Client: The target is L-dopachrome isomerase from Prochlorococcus: MPYINLSTSAKVNDKDKLLEEISTLISSLTKKSRRFVMAKIDDNCQMYFDDATPSCFLEIKSIGSLNPSEMAKPISDFVYEKMGIPIDRIYLSFQDVPASLWAWNGRTFG

The starting nanobody, numbered sequentially along its chain, is: EVQLLESGGGEVQPGGSLRLSCAASGFTISKYVMSWYRQAPGKQREWVSTILPYGFTAYAESVKGRFTISRDNAKNTLYLQMSSLRAEDTAVYYCARFDPDSSSMSPGDEALVWGQGTLVTVKP

Co-folded model of the target and the binder:
């Protein structure tokens, strides 16, 4: 049950395509069906990180199946390749959420 | 019947190159997430590289710049081109398939289909 939020000061022109592609990447990295991946894009954000040039913050939550040391590079590379944001201007935050704290269809997973 | 058959492993000197192949049957590789994993003696199986259906390639940090994943859709075959090999790359290398559109609510390790592996030995 992964969630990924991408917040960026850049403009994203084809959000539907980017959402589909990042959902597939997260599905691959977590080994969870893409149908259970929720992906969100917040573009044109007012952001400052050393300066106002483009930057990106990604928040990744999942019920287990996170390996941040393995996942950080492919996700950062994806953002660079799709959006042109330099790798050193991308933050990722990973959160492992217990199943008892994640609900869907009116019930917790735990 | 879904099958994955790895080949191309062997012994190599440090700094050498090898190309691994994974022949797939029973499915079309371009429709699935295809990956390489490896397992060194006494260690957990670790991810090496992935190619997504739309063509994006991803690599573990330890192999980026040295390894290249690719596929030949006409031959239904996945490849791993390895160069600048190091002793740390010694492992059994596995081809794997993942279906990102699986209907399973809780896909475990069984969501992956594995090949039998091919041994790569980089001499010390």
């Amino acid at each position: 049950m992964p969630y990924i939020n991408l917040s960026t000061s850049a403009k994203v022109n084809d959000k539907d395509k980017l959402l589909e592609e990042i959902s597939t990447l997260i599905s691959s990295l977590t080994k969870k069906s893409r149908r259970f991946v929720m992906a969100k894009i917040d573009d044109n954000c007012q952001m400052y990180f050393d300066d106002a040039t483009p930057s990106c913050f990604l928040e990744i939550k999942s019920i287990g199946s996170l390996n941040p040391s393995e996942m950080a590079k492919p996700i950062s590379d994806f953002v660079y390749e799709k959006m042109g944001i330099p790798i050193d201007r991308i933050y990722l935050s990973f959160q492992d959420v217990p199943a008892s704290l994640w609900a869907w269809n009116g019930r917790t997973f735990g | 019947e879904v099958q994955l058959l790895e080949s191309g492993g062997g012994e190599v000197q440090p700094g050498g190159s090898l190309r691994l192949s994974c022949a797939a049957s029973g499915f079309t590789i371009s429709k699935y997430v295809m990956s390489w994993y490896r397992q060194a003696p006494g260690k957990q199986r670790e991810w090496v590289s992935t190619i997504l259906p739309y063509g994006f390639t991803a690599y573990a940090e330890s192999v980026k710049g040295r390894f290249t994943i690719s596929r030949d859709n006409a031959k239904n075959t996945l490849y791993l081109q390895m160069s600048s090999l190091r002793a740390e790359d010694t492992a059994v290398y596995y081809c794997a398939r993942f279906d990102p559109d699986s209907s399973s609510m809780s896909p475990g390790d069984e969501a992956l289909v594995w090949g039998q592996g091919t041994l790569v030995t980089v001499k010390p």

Consultant: The structures here are modeled, so every effect on binding is a prediction, not a measurement.

Client: The first mutant is P100→L + D101→Y + S103→Y, in the binder's CDR3. P100 has a backbone hydrogen bond with target R34, D101 forms a salt bridge to that arginine, and S103 grazes target R35. How does it fare?

Consultant: It underperforms the start by a wide margin in silico and has no reliable pose. Losing the salt bridge may contribute, but the three mutations cannot be judged separately.

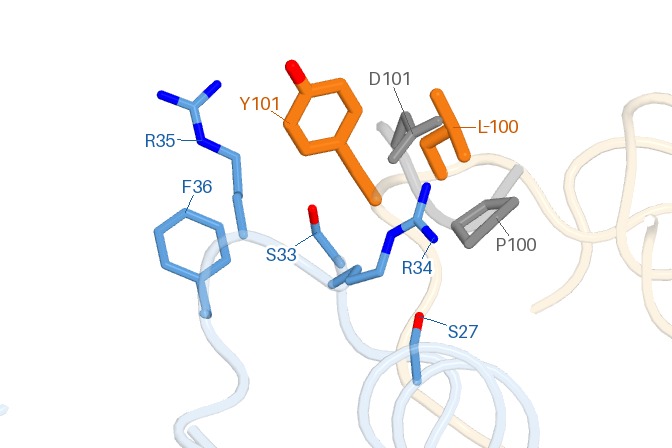
P100→L + D101→Y overlaid on the starting pose near target S33, R34 and R35, with old side chains gray, new ones orange and target residues blue. The close-ups each come from a single predicted structure, whose polar contacts are dashed; only those that persist from model to model count as bonds in the text.

Client: What about A58→Y + S103→P + A111→L? In CDR2, A58 rests on target P74. In CDR3, S103 grazes target R35, while A111 has no steady partner.

Consultant: This mutant greatly outperforms the start in silico and becomes the best design so far, so all three mutations carry forward. Y58 keeps target P74, reaches L25 and L29, and hydrogen-bonds to S28. Binder P103 and L111 make only glancing contacts. Elsewhere, binder P53, Y54 and P100 gain contacts with target T24, F78 and S33 respectively, while binder W47 leaves target P74 and binder L112 leaves target K31. A tyrosine spanning two target helices is a plausible explanation, though it is not tested alone.

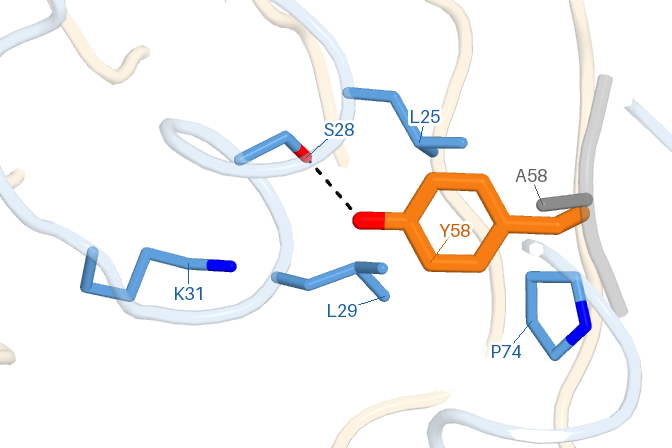
A58→Y among target L25, S28, L29 and P74.

Client: Next is V33→H + P107→R + G108→E. V33, in CDR1, sits against target S28. In CDR3, P107 brushes target K31, and G108 shares a backbone hydrogen bond with it.

Consultant: In silico it severely underperforms the best design so far. No dependable pose emerges. Histidine may crowd the target helix, or replacing the flexible glycine may strain the loop.

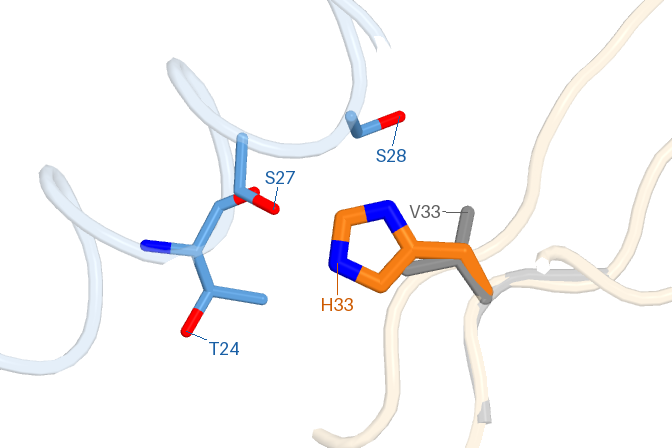
V33→H overlaid on the earlier pose beside target T24, S27 and S28.

Client: And D101→K alone, at the aspartate that pairs with target R34?

Consultant: That mutant heavily underperforms in silico. The lysine puts a positive charge beside the arginine. Binder F98 also loses target K32, and binder G108 loses its bond to target K31. Turning attraction into repulsion probably unsettles the wider loop.

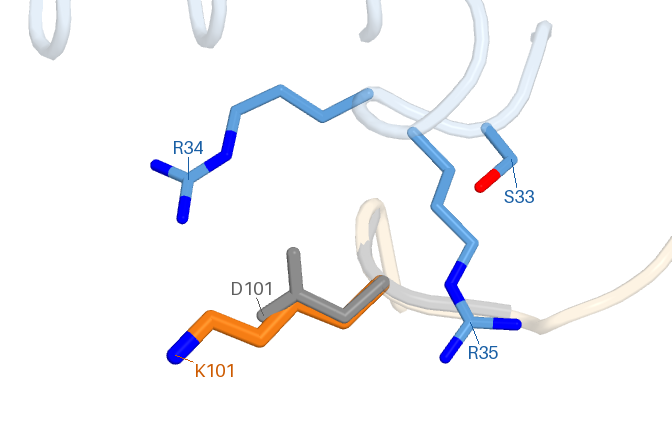
D101→K with target S33, R34 and R35.

Client: What does P107→D do? That proline only brushes target K31.

Consultant: It performs about level with the best design so far in silico, so proline stays. The aspartate lies against target K32 without forming a salt bridge, which suggests this side chain contributes little.

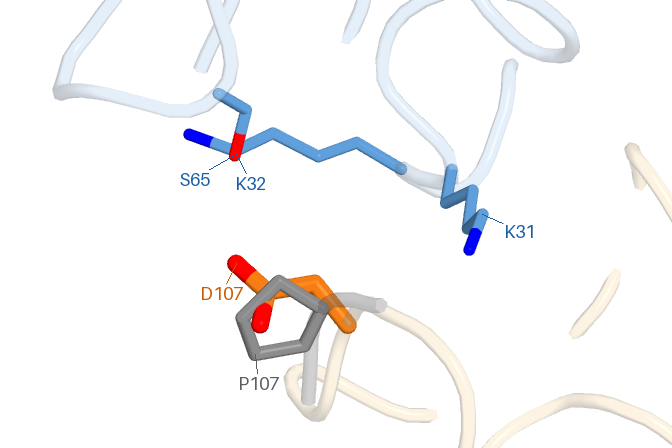
P107→D near target K31, K32 and S65.

Client: How about Y54→S in CDR2? The tyrosine contacts target E21, T24 and F78 and hydrogen-bonds to the backbone of E21.

Consultant: The result is essentially unchanged in silico, and tyrosine is retained. Serine keeps only the contact with target E21, so the ring and its hydrogen bond appear dispensable when the replacement is small and neutral.

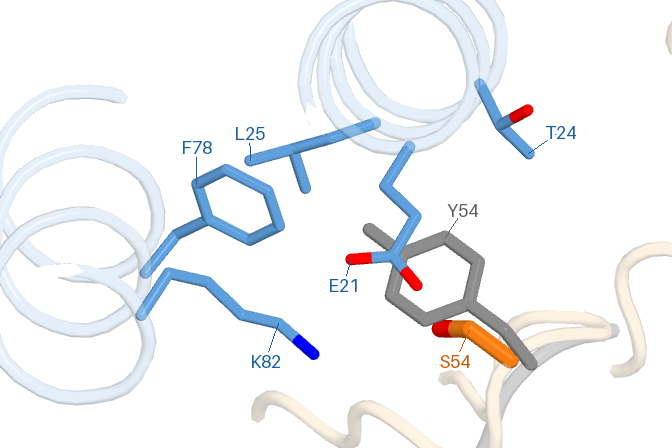
Y54→S beside target E21, T24 and F78.

Client: Does Y54→E, replacing the same ring against target E21, T24 and F78, behave differently?

Consultant: Yes, it underperforms badly in silico, and its placement is uncertain. Since serine is tolerated, the likely problem is the added negative charge near target E21, more than the missing ring.

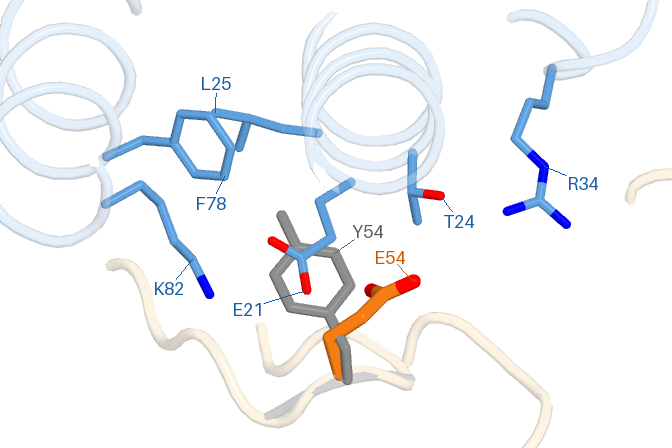
Y54→E overlaid on the earlier pose near target E21, T24 and F78.

Client: Then Y54→K, putting a positive charge where the ring meets those three target residues?

Consultant: Lysine also underperforms by a large margin in silico. It only skims target E20 and E21, with no salt bridge, and binder F98 loses target K32. Either charge seems unwelcome here, perhaps because it sheds water without finding a good partner.

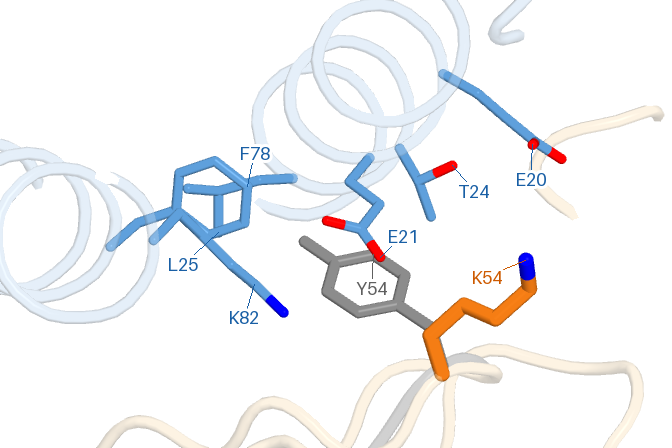
Y54→K with target E20, E21, T24 and F78.

Client: Back in CDR3, what of P107→L, where proline lightly touches target K31?

Consultant: It roughly ties the best design so far in silico and is not kept. Leucine leans on target K32, while binder M105 loses target F109. With both aspartate and leucine tolerated, this position looks permissive.

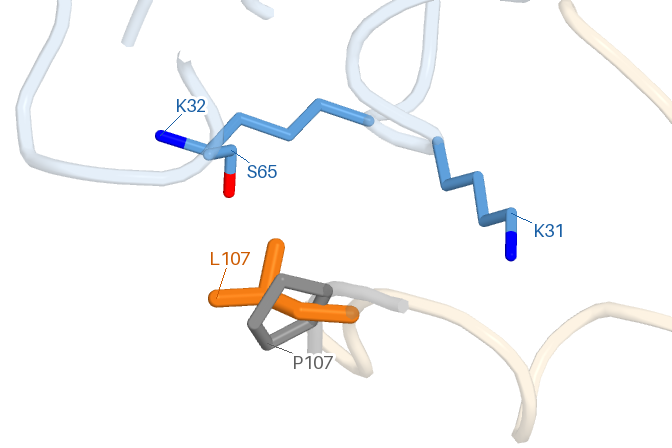
P107→L near target K31, K32 and S65.

Client: Consider F56→I in CDR2. The phenylalanine lies against target L25, D77, F78 and E81.

Consultant: In silico this mutant sharply underperforms, with no trustworthy pose. Isoleucine is hydrophobic too, so shape probably matters: a shorter, branched side chain may not cover both helices as the flat ring does.

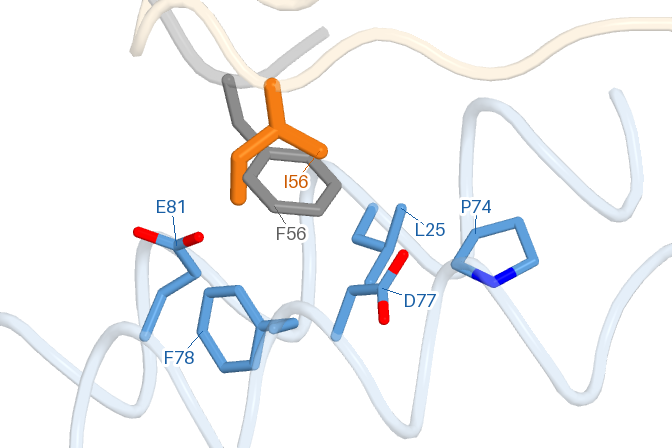
F56→I among target L25, D77, F78 and E81.

Client: And F56→N + S102→E + P103→Y? Besides that same ring, it changes S102, which has a backbone hydrogen bond with target S33, and P103, which grazes target R35 and F36.

Consultant: The combination greatly underperforms in silico. E102 keeps the bond and Y103 settles against target R35 and F36, but N56 merely skims target E21 and K82. Binder Y54 trades target F78 and its bond to E21 for contacts with E20. Losing the ring at 56 is the likeliest cause, given the isoleucine result.

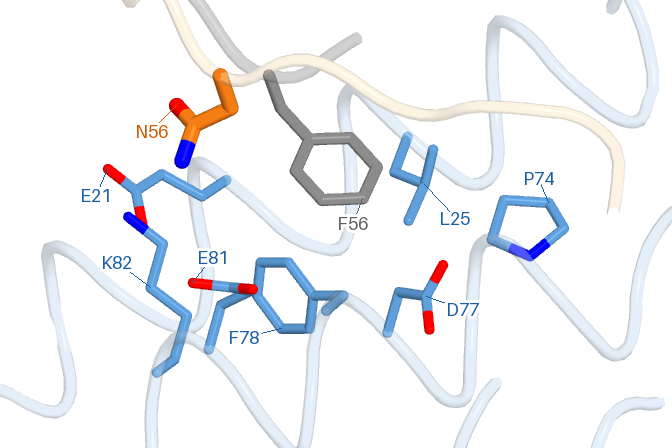
F56→N with target E21, L25, F78 and K82.

Client: What happens with L52→H? This CDR2 leucine rests on target T24 and L25.

Consultant: It underperforms markedly in silico. Yet histidine keeps both contacts and adds a hydrogen bond to target S28, so the contacts do not explain the result. Burying a polar ring may cost more than the bond returns.

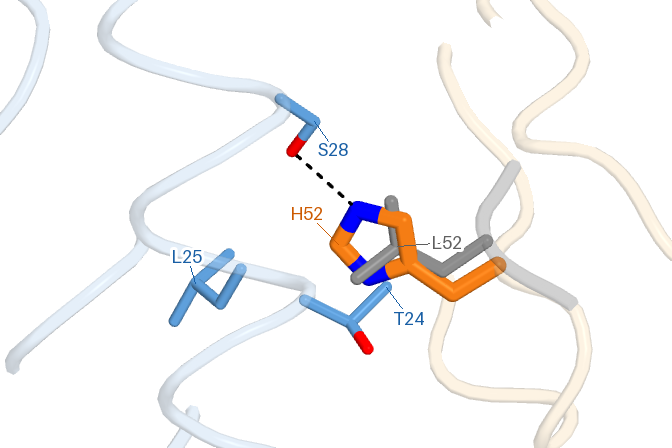
L52→H beside target T24, L25 and S28.

Client: Now F98→Y + D101→G + S106→D, all in CDR3. F98 lies across target S27, S28, K31 and K32, D101 pairs with target R34, and S106 has no stable contact.

Consultant: This one falls far short, underperforming in silico. Y98 stays on target K31 and hydrogen-bonds to S27 and the backbone of K32 and S33. Binder G101 only brushes target S33 and R35, and binder D106 finds no partner. The lost salt bridge and a floppier loop are reasonable suspects, though the other mutations may share the blame.

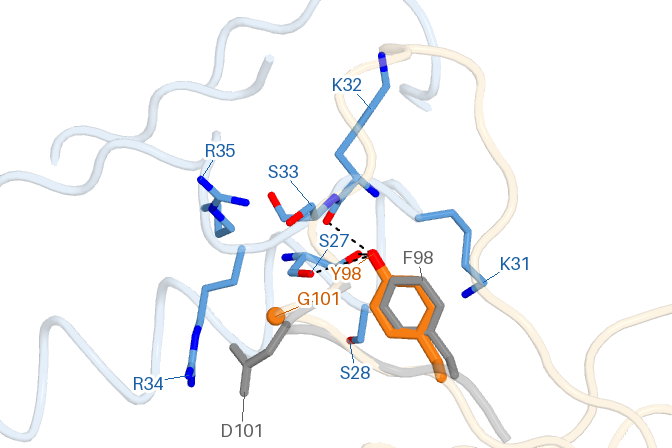
F98→Y + D101→G along target S27, K31, K32, S33 and R34.

Client: How does Y54→T + D101→G + S104→M do? Y54 contacts target E21, T24 and F78, D101 bridges to target R34, and S104 grazes target S33 and F36.

Consultant: It strongly underperforms in silico and yields no convincing pose. Removing the aspartate again accompanies a poor prediction, but its share is not isolated here.

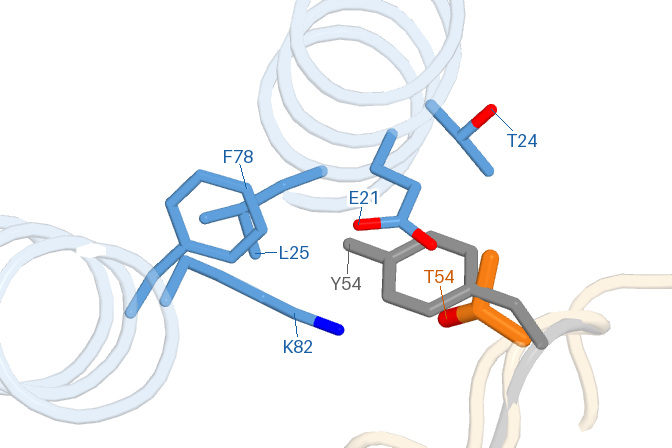
Y54→T overlaid on the earlier pose near target E21, T24 and F78.

Client: What about Y54→S + P100→V + P103→D? Y54 has those same helix contacts, P100 hydrogen-bonds through its backbone to target S33 and R34, and P103 skims target R35 and F36.

Consultant: By a wide margin, it underperforms in silico, and the pose is unresolved. Y54→S is tolerated alone, so suspicion falls on the CDR3 mutations or on the combination. Replacing both prolines with these residues may change the loop's shape.

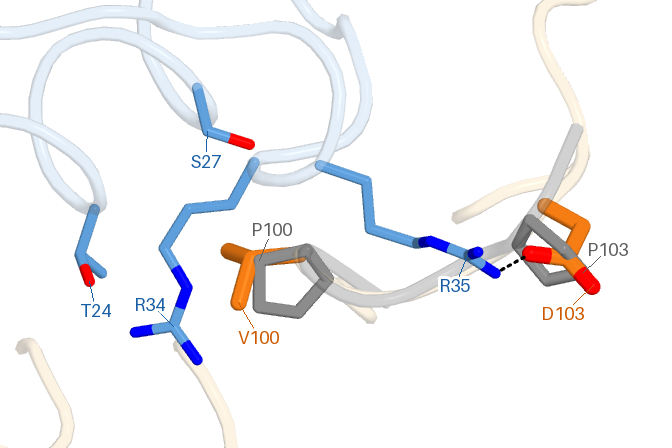
P100→V + P103→D near target S27, R34 and R35.

Client: And P100→F alone, at the proline whose backbone bonds to target S33 and R34?

Consultant: It outperforms the best design so far in silico and takes its place, so F100 carries forward. Both backbone bonds survive, the ring lies against target R34, and binder P103 now sits firmly on target R35. An aromatic face suits arginine's long chain and flat charged tip, which probably explains the gain.

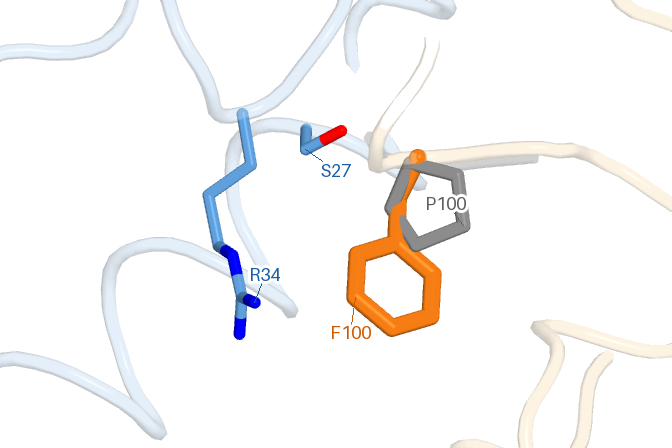
P100→F with target S27 and R34.

Client: From there, take P53→A + Y54→R + F56→R in CDR2. P53 brushes target T24, Y54 contacts target E21, T24, F78 and now K82, and F56 covers target L25, D77, F78 and E81.

Consultant: In silico it underperforms drastically, with no credible pose. Nearby acidic target residues might seem to invite arginine, but the single mutations suggest that position 54 dislikes charge and position 56 needs its ring.

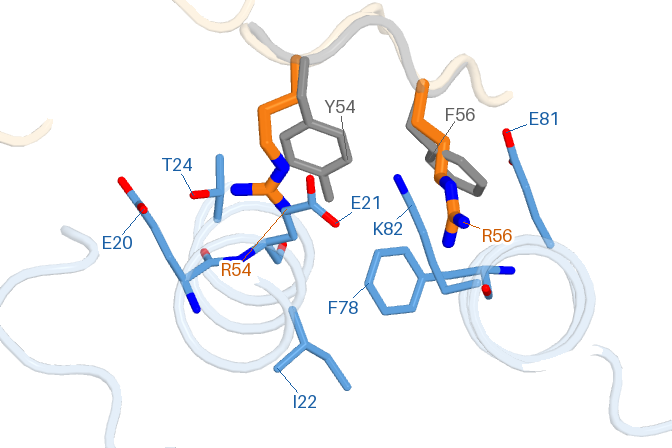
Y54→R + F56→R overlaid on the earlier pose near target E21, F78, E81 and K82.

Client: What of L52→N + Y54→N + Y58→L? L52 touches target L25, Y54 spans target E21, T24, F78 and K82, and Y58 contacts target L25, L29 and P74 while bonding to S28.

Consultant: This mutant greatly underperforms in silico, and the binder shifts position. N52 hydrogen-bonds to target E20, T24 and R34, N54 bonds to target E20, and L58 meets target T24, L25 and F78. Binder framework residues Y37 and W47 gain contacts, but binder F56 loses target L25 and D77. The new polar bonds apparently cannot replace the original hydrophobic fit.

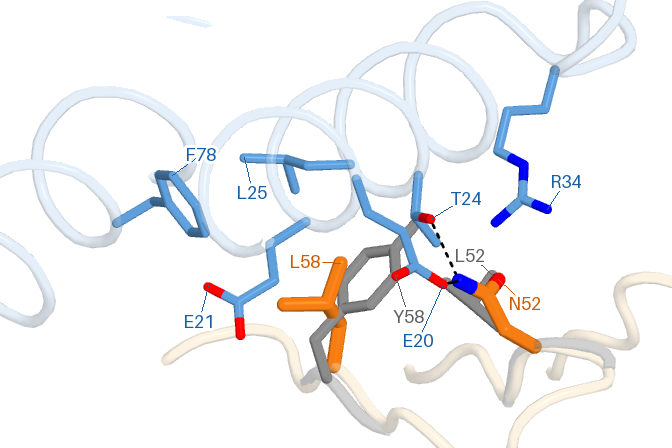
Y58→L + L52→N near target E20, T24, L25, R34 and F78, with the earlier binder overlaid on the new pose.

Client: And Y54→L + F100→D + D101→E? Y54 touches target E21, T24, F78 and K82, F100 lies on target R34, and D101 pairs with that arginine and has a backbone bond with target R35.

Consultant: It underperforms severely in silico, leaving no reliable pose to inspect. Extra negative charge near the arginine may be no substitute for a ring and a well-placed aspartate, although Y54→L could also contribute.

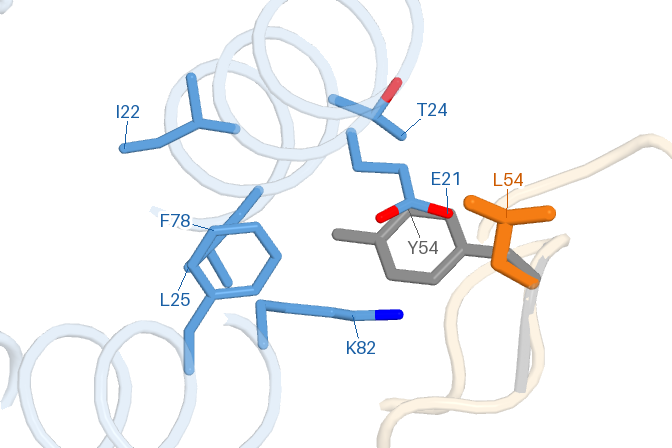
Y54→L overlaid on the earlier pose beside target E21, T24, F78 and K82.

Client: Which design comes out best overall?

Consultant: The one carrying A58→Y + P100→F + S103→P + A111→L. It far outperforms the start in silico, and its interface is predicted with confidence.

Its sequence is: EVQLLESGGGEVQPGGSLRLSCAASGFTISKYVMSWYRQAPGKQREWVSTILPYGFTYYAESVKGRFTISRDNAKNTLYLQMSSLRAEDTAVYYCARFDFDSPSMSPGDELLVWGQGTLVTVKP

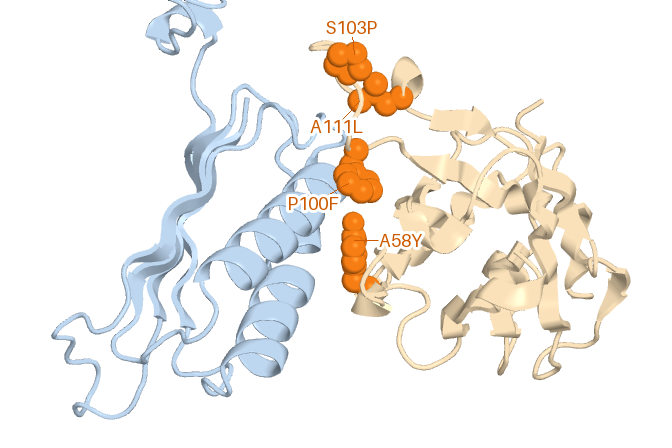
The whole final complex, with the target pale blue, the binder pale orange and side chains that differ from the start as orange spheres.

Client: So what does this target want from a binder?

Consultant: The predictions favor a hydrophobic, aromatic CDR2 against the target helices bearing L25, L29, P74 and F78. That means leucine at binder position 52, phenylalanine at 56 and probably tyrosine at 58, whose hydroxyl can reach target S28. Along the target loop from K31 to F36, they favor a CDR3 that keeps its backbone hydrogen bonds and meets target R34 with both a ring at 100 and an aspartate at 101. Binder F98 and M105 also make broad contacts, though neither is varied alone.

There is some freedom at binder position 107, and 54 accepts serine. The predictions disfavor charge at 54, lysine at 101, polar replacements at 52 and loss of the ring at 56. Extra hydrogen bonds are not expected to rescue a design that gives up the hydrophobic fit or the salt bridge to target R34.